# A minibinder against an AraC/XylS family regulator

The surface in front of us belongs to an AraC/XylS family transcriptional regulator from Enterobacteriaceae. It offers two short strands whose backbones are available for pairing, alongside helices and loops rich in leucines and aromatic residues. We cover it with a 64-residue minibinder made of three strands and a helix.

Here is the target: MASFASLTPDLLSLTPELLTRFKTRYLSEPPPGRLTSLCAPVTTELAFMWQSVLQAVREGLSVALQQHQTMGLLLALYEAGYAGPLLVERQQDLSAQVRQLIMLSPAQAWSVSRVAKMLFLGESTLRRRLQQESQSFRQIVEEVRMAHALGQLQTTSRPIGEIAQNSGYQSGSRFTARFRQHYGLLPKHVR

And here is the starting binder: MKLKSRLLIPVDDDGDGAILFFFEDDDGNEVLGFIFIQFEEPVSKEEQIKRLKEISENIKELSK

Predicted starting complex, target first:
């Protein structure tokens, strides 16, 4: 039997059967609420379970042992509060999906065309659904970029010009103007 | 951030899925990222996994 999850050394995929087994084991518990954070620090326990799964696959352990380790990973995700979307109806709208993509690489030249293609949607469909959620693509990109910049200003000593570039702004003066417009403060004043 | 590994999760039979990304930040700390996807129409399990893989590859290319 082929590995349930391995496609390449750096990419694993769960089988639907294993995920169903996990859900069945935990269906008697109240599901957690919606996920509130999409990027989070990995606890030591979660990192350990993740590495245990990767090693089980890499070392070619039996299917049963690989499945056992993967159930442990899913349990660690559940205990950390990250398994809610795996167990309940999805609570995310389309704007949240767009934010997730942009948040992983805020400086990229994001466009409606690129995001629509990645999400297997038409551009007009993406625009229409965002408008139904009272959002625009441009607004979402700026919100994510500004949040990224604020985080960098408050957690690093990087030059403000570098933070602007890493947040997707080619001009430091435009970055400063948009940051002040968005937060009401100059970037140097939030450090 | 440097992408270290990815996990594709075919969440249900209706085509909902998730992708977990394990990153390492510039300080060496591990960071978990999530993308939750609802496809416009239900798709086969094989197509769901193919799409999740494609999304994860696009993110990998953007993160290098």
């Amino acid at each position: 039997m082929a590995s349930f999850a391995s496609l390449t050394p750096d990419l694993l995929s769960l089988t639907p059967e294993l995920l169903t087994r996990f859900k069945t084991r935990y269906l008697s518990e109240p599901p957690p609420g919606r996920l509130t954070s999409l990027c989070a620090p990995v606890t030591t326990e979660l990192a350990f379970m993740w590495q245990s799964v990767l090693q089980a696959v890499r070392e070619g352990l039996s299917v049963a042992l690989q499945q056992h380790q993967t159930m442990g990973l899913l349990l660690a995700l559940y205990e950390a509060g990250y398994a809610g979307p795996l167990l309940v109806e999805r609570q995310q709208d389309l704007s949240a999906q767009v934010r997730q993509l942009i948040m992983l690489s805020p400086a990229q030249a994001w466009s409606v065309s690129r995001v629509a293609k990645m999400l297997f949607l038409g551009e007009s469909t993406l625009r229409r659904r965002l408008q139904q959620e009272s959002q625009s693509f441009r607004q979402i990109v700026e919100e994510v970029r500004m949040a990224h910049a604020l985080g960098q200003l408050q957690t690093t000593s990087r030059p403000i010009g570098e933070i602007a570039q890493n947040s997707g702004y080619q001009s430091g003066s435009r970055f400063t103007a948009r940051f002040r417009q968005h937060y009401g403060l100059l970037p140097k004043h939030v450090r | 951030m440097k992408l270290k590994s990815r996990l594709l999760i075919p969440v249900d039979d209706d085509g909902d899925g998730a992708i977990l990304f394990f990153f390492e930040d510039d300080d060496g700390n591990e960071v978990l990222g999530f993308i939750f996807i609802q496809f416009e129409e239900p798709v086969s399990k094989e197509e769901q996994i193919k799409r999740l893989k494609e999304i994860s590859e696009n993110i990998k290319e953007l993160s290098k």

Every structure and binding outcome I describe comes from a computational prediction, and none has been measured at the bench.

To get our bearings, the binder's first strand pairs with target D10, L12 and L14, and its third strand with target L38, A40 and V42. Its helix lies against target M118 and F120. We compare each mutant with the incumbent, the best design so far, beginning with the starting binder.

## Along the third strand

Let's talk about E30V+G33K. Binder E30 pairs backbones with target V42 and rests against it, while G33 only grazes target L38 and C39. Together, the substitutions leave predicted binding about the same. V30 keeps the pairing and reaches target W50, and K33 meets target C39 and L104, hydrogen bonding to the latter's backbone. Binder F23 loses touch with that same leucine, so gains and losses may cancel.

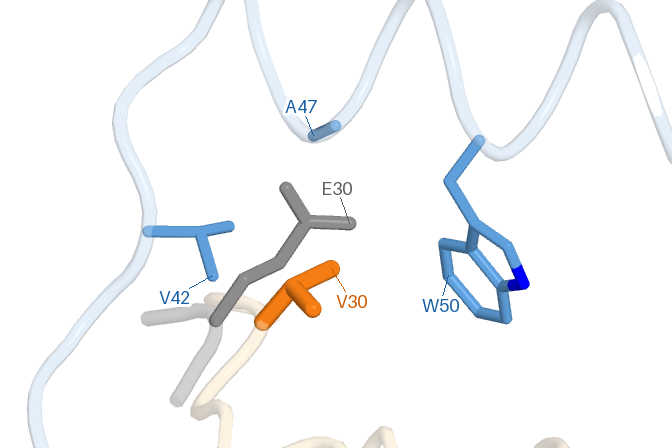
E30V beside target V42, A47 and W50, with the old side chain in gray, the new one in orange and target residues in blue. Throughout, dashed lines are the polar contacts of just the one model drawn; the description keeps to bonds found in a majority of the models.

Farther along is F36L+Q38S. Binder F36 nestles among target L35, L38, P85 and Q92, and the backbone of Q38 hydrogen bonds to target Q97. Carrying both substitutions, the binder probably binds much as the incumbent does. The smaller L36 sits against target R90 and Q92, and S38 adds a hydrogen bond to target Q97, but binder F34 loses its pairing with target L38. This looks like an even trade.

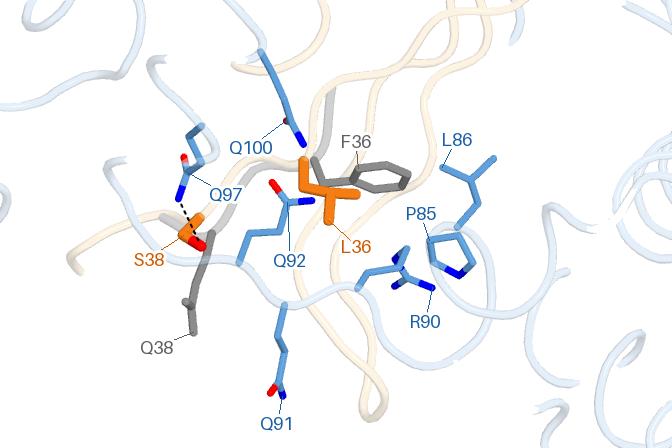
F36L+Q38S among target P85, L86, R90, Q91, Q92, Q97 and Q100.

Now take L32W+E40Q. Binder L32 pairs with target A40 and leans on target Y82. Binder E40, in the loop after the strand, touches target L121 and forms a salt bridge with target R129. This mutant's predicted grip loosens. W32 keeps the pairing and spreads over target A40, V42, L46 and Y82, while Q40 replaces the salt bridge with a hydrogen bond. Either the added bulk or the lost charge could be responsible.

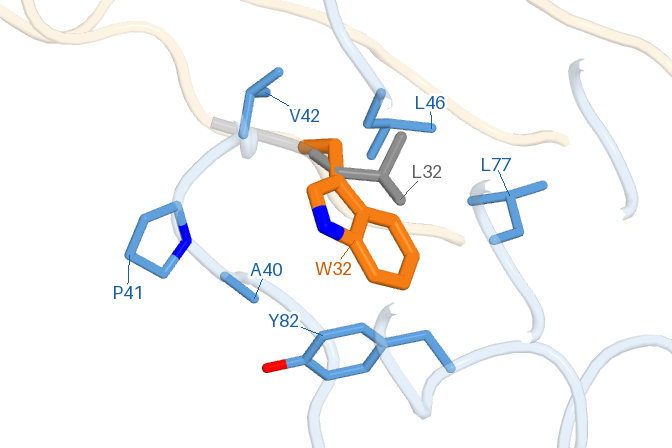
L32W with target A40, P41, V42, L46, L77 and Y82.

Let's turn to V31Y, at a binder valine that just brushes target A40 and V42. It makes no real difference to predicted binding. The tyrosine lies across target C39, A40 and P41, and binder L20 and L32 pick up target W50. The contacts don't explain why that extra packing earns nothing.

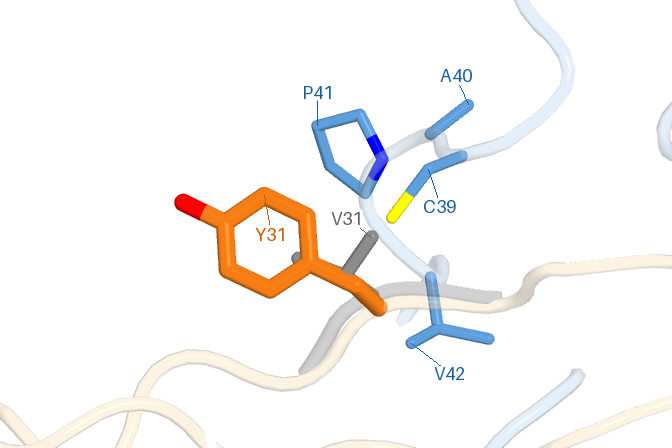
V31Y next to target C39, A40, P41 and V42.

With L32P, we return to the binder leucine that pairs with target A40 and touches target Y82. Carrying this substitution, the design is expected to bind far more weakly than the incumbent. No reliable bound arrangement emerges, so I have no new contacts to describe. Proline lacks the amide hydrogen used in strand pairing and restricts the backbone, which plausibly disrupts this edge of the sheet.

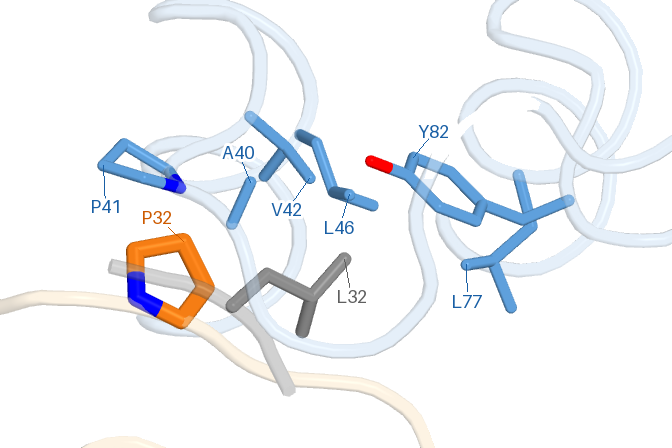
The site of L32P, with target A40, P41, V42, L46, L77 and Y82.

E30Y replaces the binder glutamate that pairs with and rests on target V42. The modelled grip slackens. Y30 does the same local job, but over on the first strand, binder S5 stops packing against target W50 and binder R6 loses its salt bridge to target D10. Other contacts form there too, so I can only suggest that this distant rearrangement is the cost. The starting binder remains the incumbent.

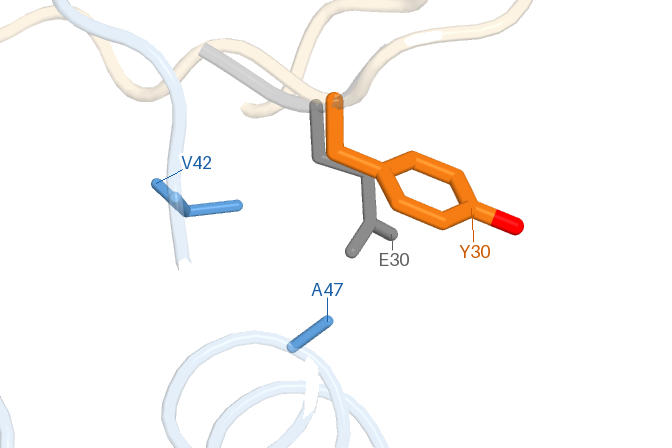
E30Y near target V42 and A47.

## Across the sheet and its edges

Let's consider D16W+K60H. Binder D16, on the second strand, hardly reaches target R90, and K60, on the helix, makes a salt bridge with target D10. The pair leaves computed binding roughly unchanged. W16 settles against target L86 and R90, and H60 against target L7, but target D10 loses its salt bridges to binder positions 6 and 60. New packing may be offsetting lost charge attraction.

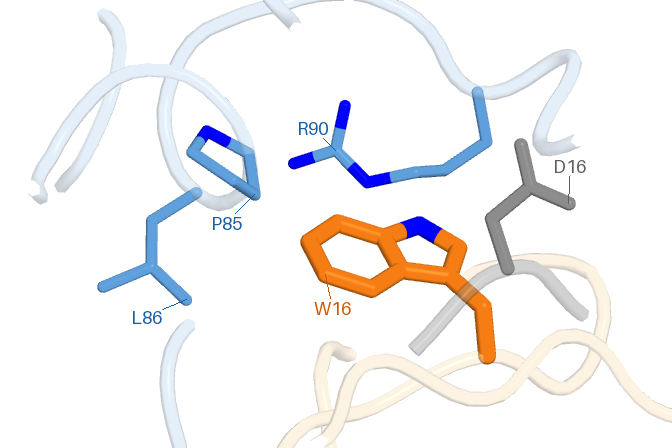
D16W alongside target P85, L86 and R90.

Next door is G17E, at a binder glycine with no lasting target contact. With glutamate here, the design is probably a weaker binder than the incumbent. E17 finds no steady partner either. Despite some gains elsewhere, binder F21 and I35 let go of target L104, and binder F36 loses its backbone hydrogen bond to target Q100. Perhaps accommodating a charged side chain where there was none distorts the sheet.

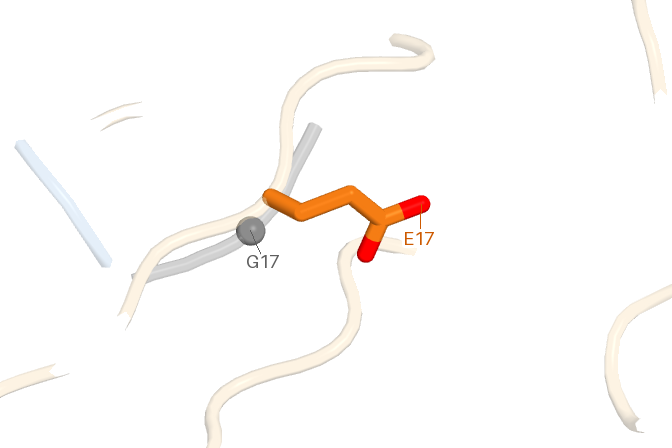
G17E, with no target residue close enough to be drawn.

What about L32W alone? Recall that the binder's leucine pairs with target A40 and leans on target Y82. The predicted grip weakens. The tryptophan retains both and adds packing with target A40, V42, L46 and L77. However, binder F34, I35 and I59 lose target Y82, L104 and M118, respectively. My reading is that the large ring displaces other parts of the interface, which could also contribute to the result for L32W+E40Q.

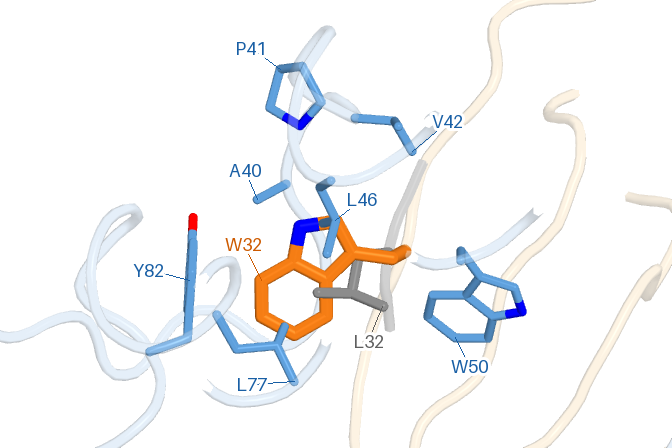
L32W amid target A40, P41, V42, L46, W50, L77 and Y82.

Let's look at R6P+I49L. On the first strand, binder R6 pairs with target D10 and L12, forms a salt bridge to that aspartate and touches target L11. On the helix, I49 skims target S13. The combination is predicted to hurt binding. The binder shifts, P6 scarcely meets target D10, and binder S5 loses target W50, although L49 now touches target L11. I suspect that proline interrupts the pairing, but neither substitution is tested alone.

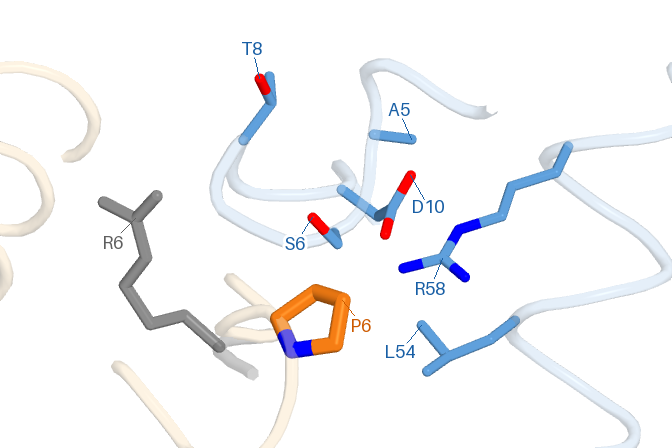
R6P, with the old binder laid onto the new pose, near target A5, S6, T8, D10, L54 and R58.

On the opposite edge we have Q38A, where the binder's glutamine hydrogen bonds to target Q97 through its backbone. Carrying alanine, the binder is expected to hold about as well as the incumbent. The backbone bond survives, as it does with serine, suggesting that the glutamine side chain contributes little. We still have the starting sequence as our incumbent.

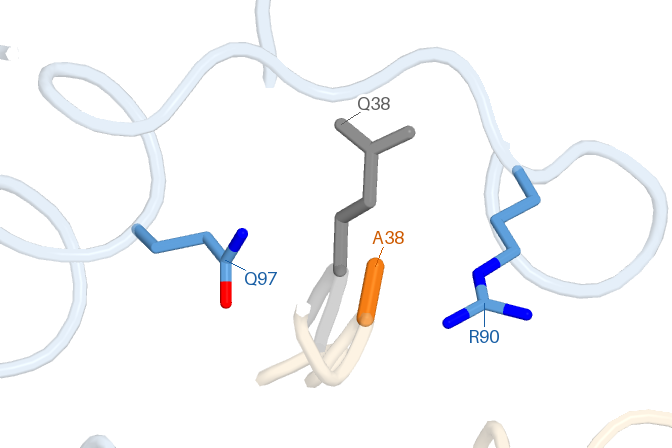
Q38A beside target R90 and Q97.

R6I takes us back to the binder arginine that pairs with target D10 and L12 and makes the salt bridge. This mutant's predicted grip tightens, and it becomes the incumbent. The binder shifts here too. I6 gives up the salt bridge and the pairing with target L12, but stays paired with target D10 and packs against target P9, which binder L8 also reaches. Isoleucine favors strands and keeps the amide hydrogen that proline lacks, so it may support a better seating of this edge.

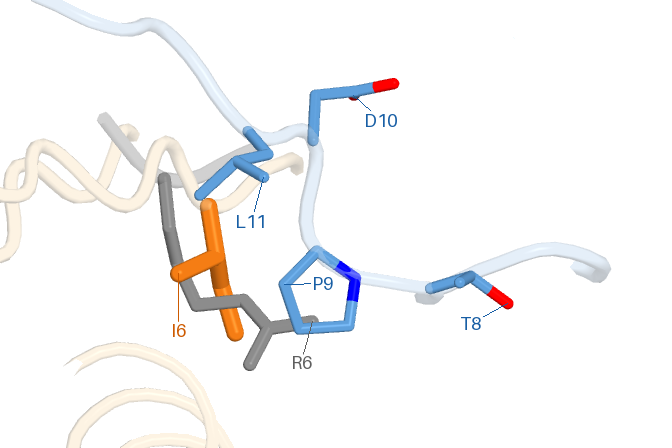
R6I with target T8, P9, D10 and L11.

## The faces of the sheet

Let's talk about F23Y+V31Y, made on top of R6I. In this incumbent, binder F23 makes only glancing contact with target C39, while V31 rests against it. The pair helps predicted binding, and both substitutions are carried forward. Y23 meets target L104, Y31 covers target C39, A40 and P41, and binder D27 gains a salt bridge to target R158. Broader aromatic coverage is a plausible reason. But V31Y alone is about neutral in the starting binder, and the background now differs, so we cannot credit either tyrosine individually.

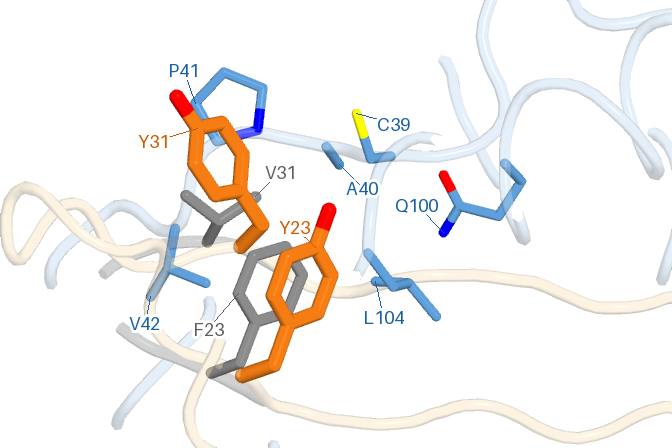
F23Y+V31Y with target C39, A40, P41, V42, Q100 and L104.

Now for L7H, on the first strand, where the binder's leucine sits against target D10, L12 and W50. Carrying histidine, the design is probably a far weaker binder than the incumbent, so the leucine stays. H7 hydrogen bonds to target W50 and touches target L54, but leaves target D10 and L12. Binder S5 and L32 also lose their interactions with target W50. A polar ring is costly to strip of water, and the new hydrogen bond likely cannot repay that in such greasy surroundings.

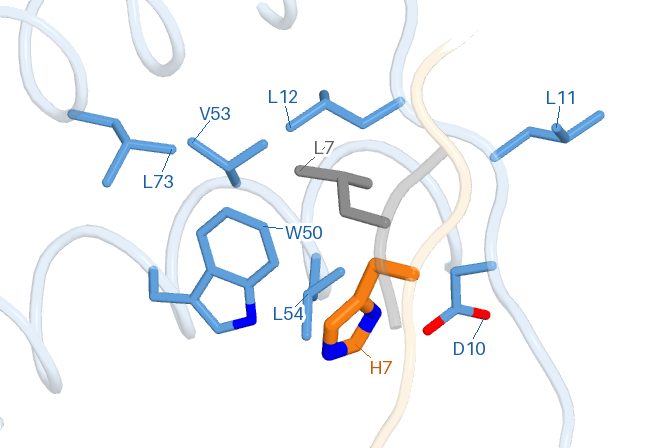
Binder L7H among target D10, L11, L12, W50, V53, L54 and L73.

## Beside the target loop around R90

D16Y changes a second-strand aspartate that has no persistent target contact in the incumbent. The computed grip firms up, and we keep the substitution. Y16 lies against target R90 and hydrogen bonds to the backbones of target P85 and Q91, while binder D12 gains a salt bridge to target R90. Tyrosine seems to suit this loop by offering both a flat ring and a hydroxyl. Tryptophan lacks that hydroxyl, though we saw it only with K60H and in a different background.

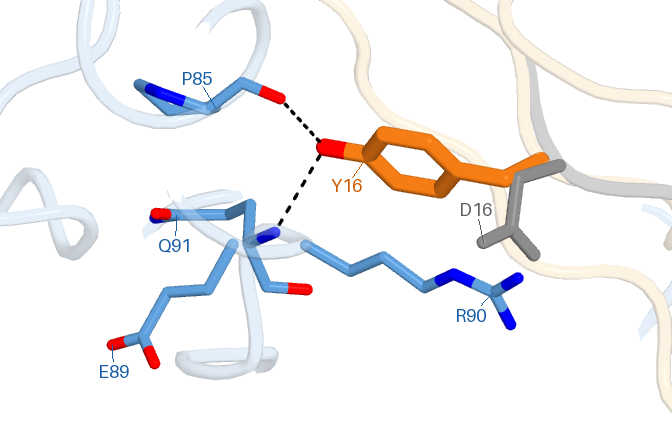
D16Y beside target P85, E89, R90 and Q91.

## The interface as a whole

The best design overall carries R6I+D16Y+F23Y+V31Y. It is predicted to bind far better than the starting binder, and its interface is modelled with confidence.

Here is its sequence: MKLKSILLIPVDDDGYGAILFFYEDDDGNEYLGFIFIQFEEPVSKEEQIKRLKEISENIKELSK

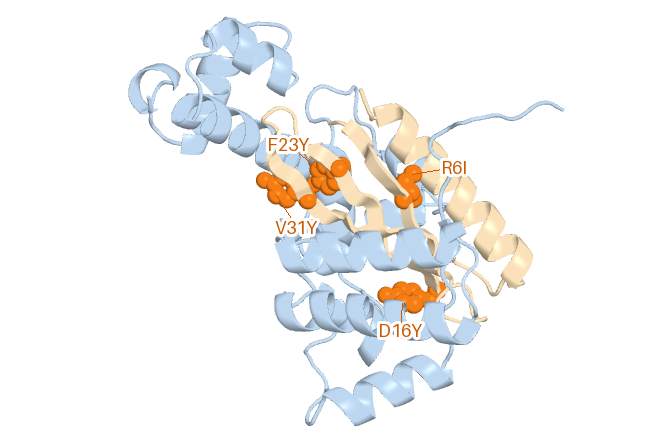
The whole final complex, with the target in pale blue, the binder in pale orange and the side chains that differ from the start as orange spheres.

So what does this target want? The predictions favor a binder whose edge strands pair with target D10 and L12 on one side and target L38, A40 and V42 on the other. They favor hydrophobic side chains of moderate size along those edges: isoleucine at binder position 6 against target P9, and leucines at 7 and 32 around target W50. They also favor tyrosine at binder position 16 for the target's R90 loop, and tyrosines at 23 and 31, taken together, for target L104 and the C39 to P41 stretch. Binder position 38 tolerates a small side chain.

They argue against proline in the pairing strands and, in the binder, against histidine at 7, glutamate in place of G17, tyrosine at 30 and tryptophan at 32. Extra contact alone does not ensure stronger predicted binding, so judge each side chain by what happens across the whole interface.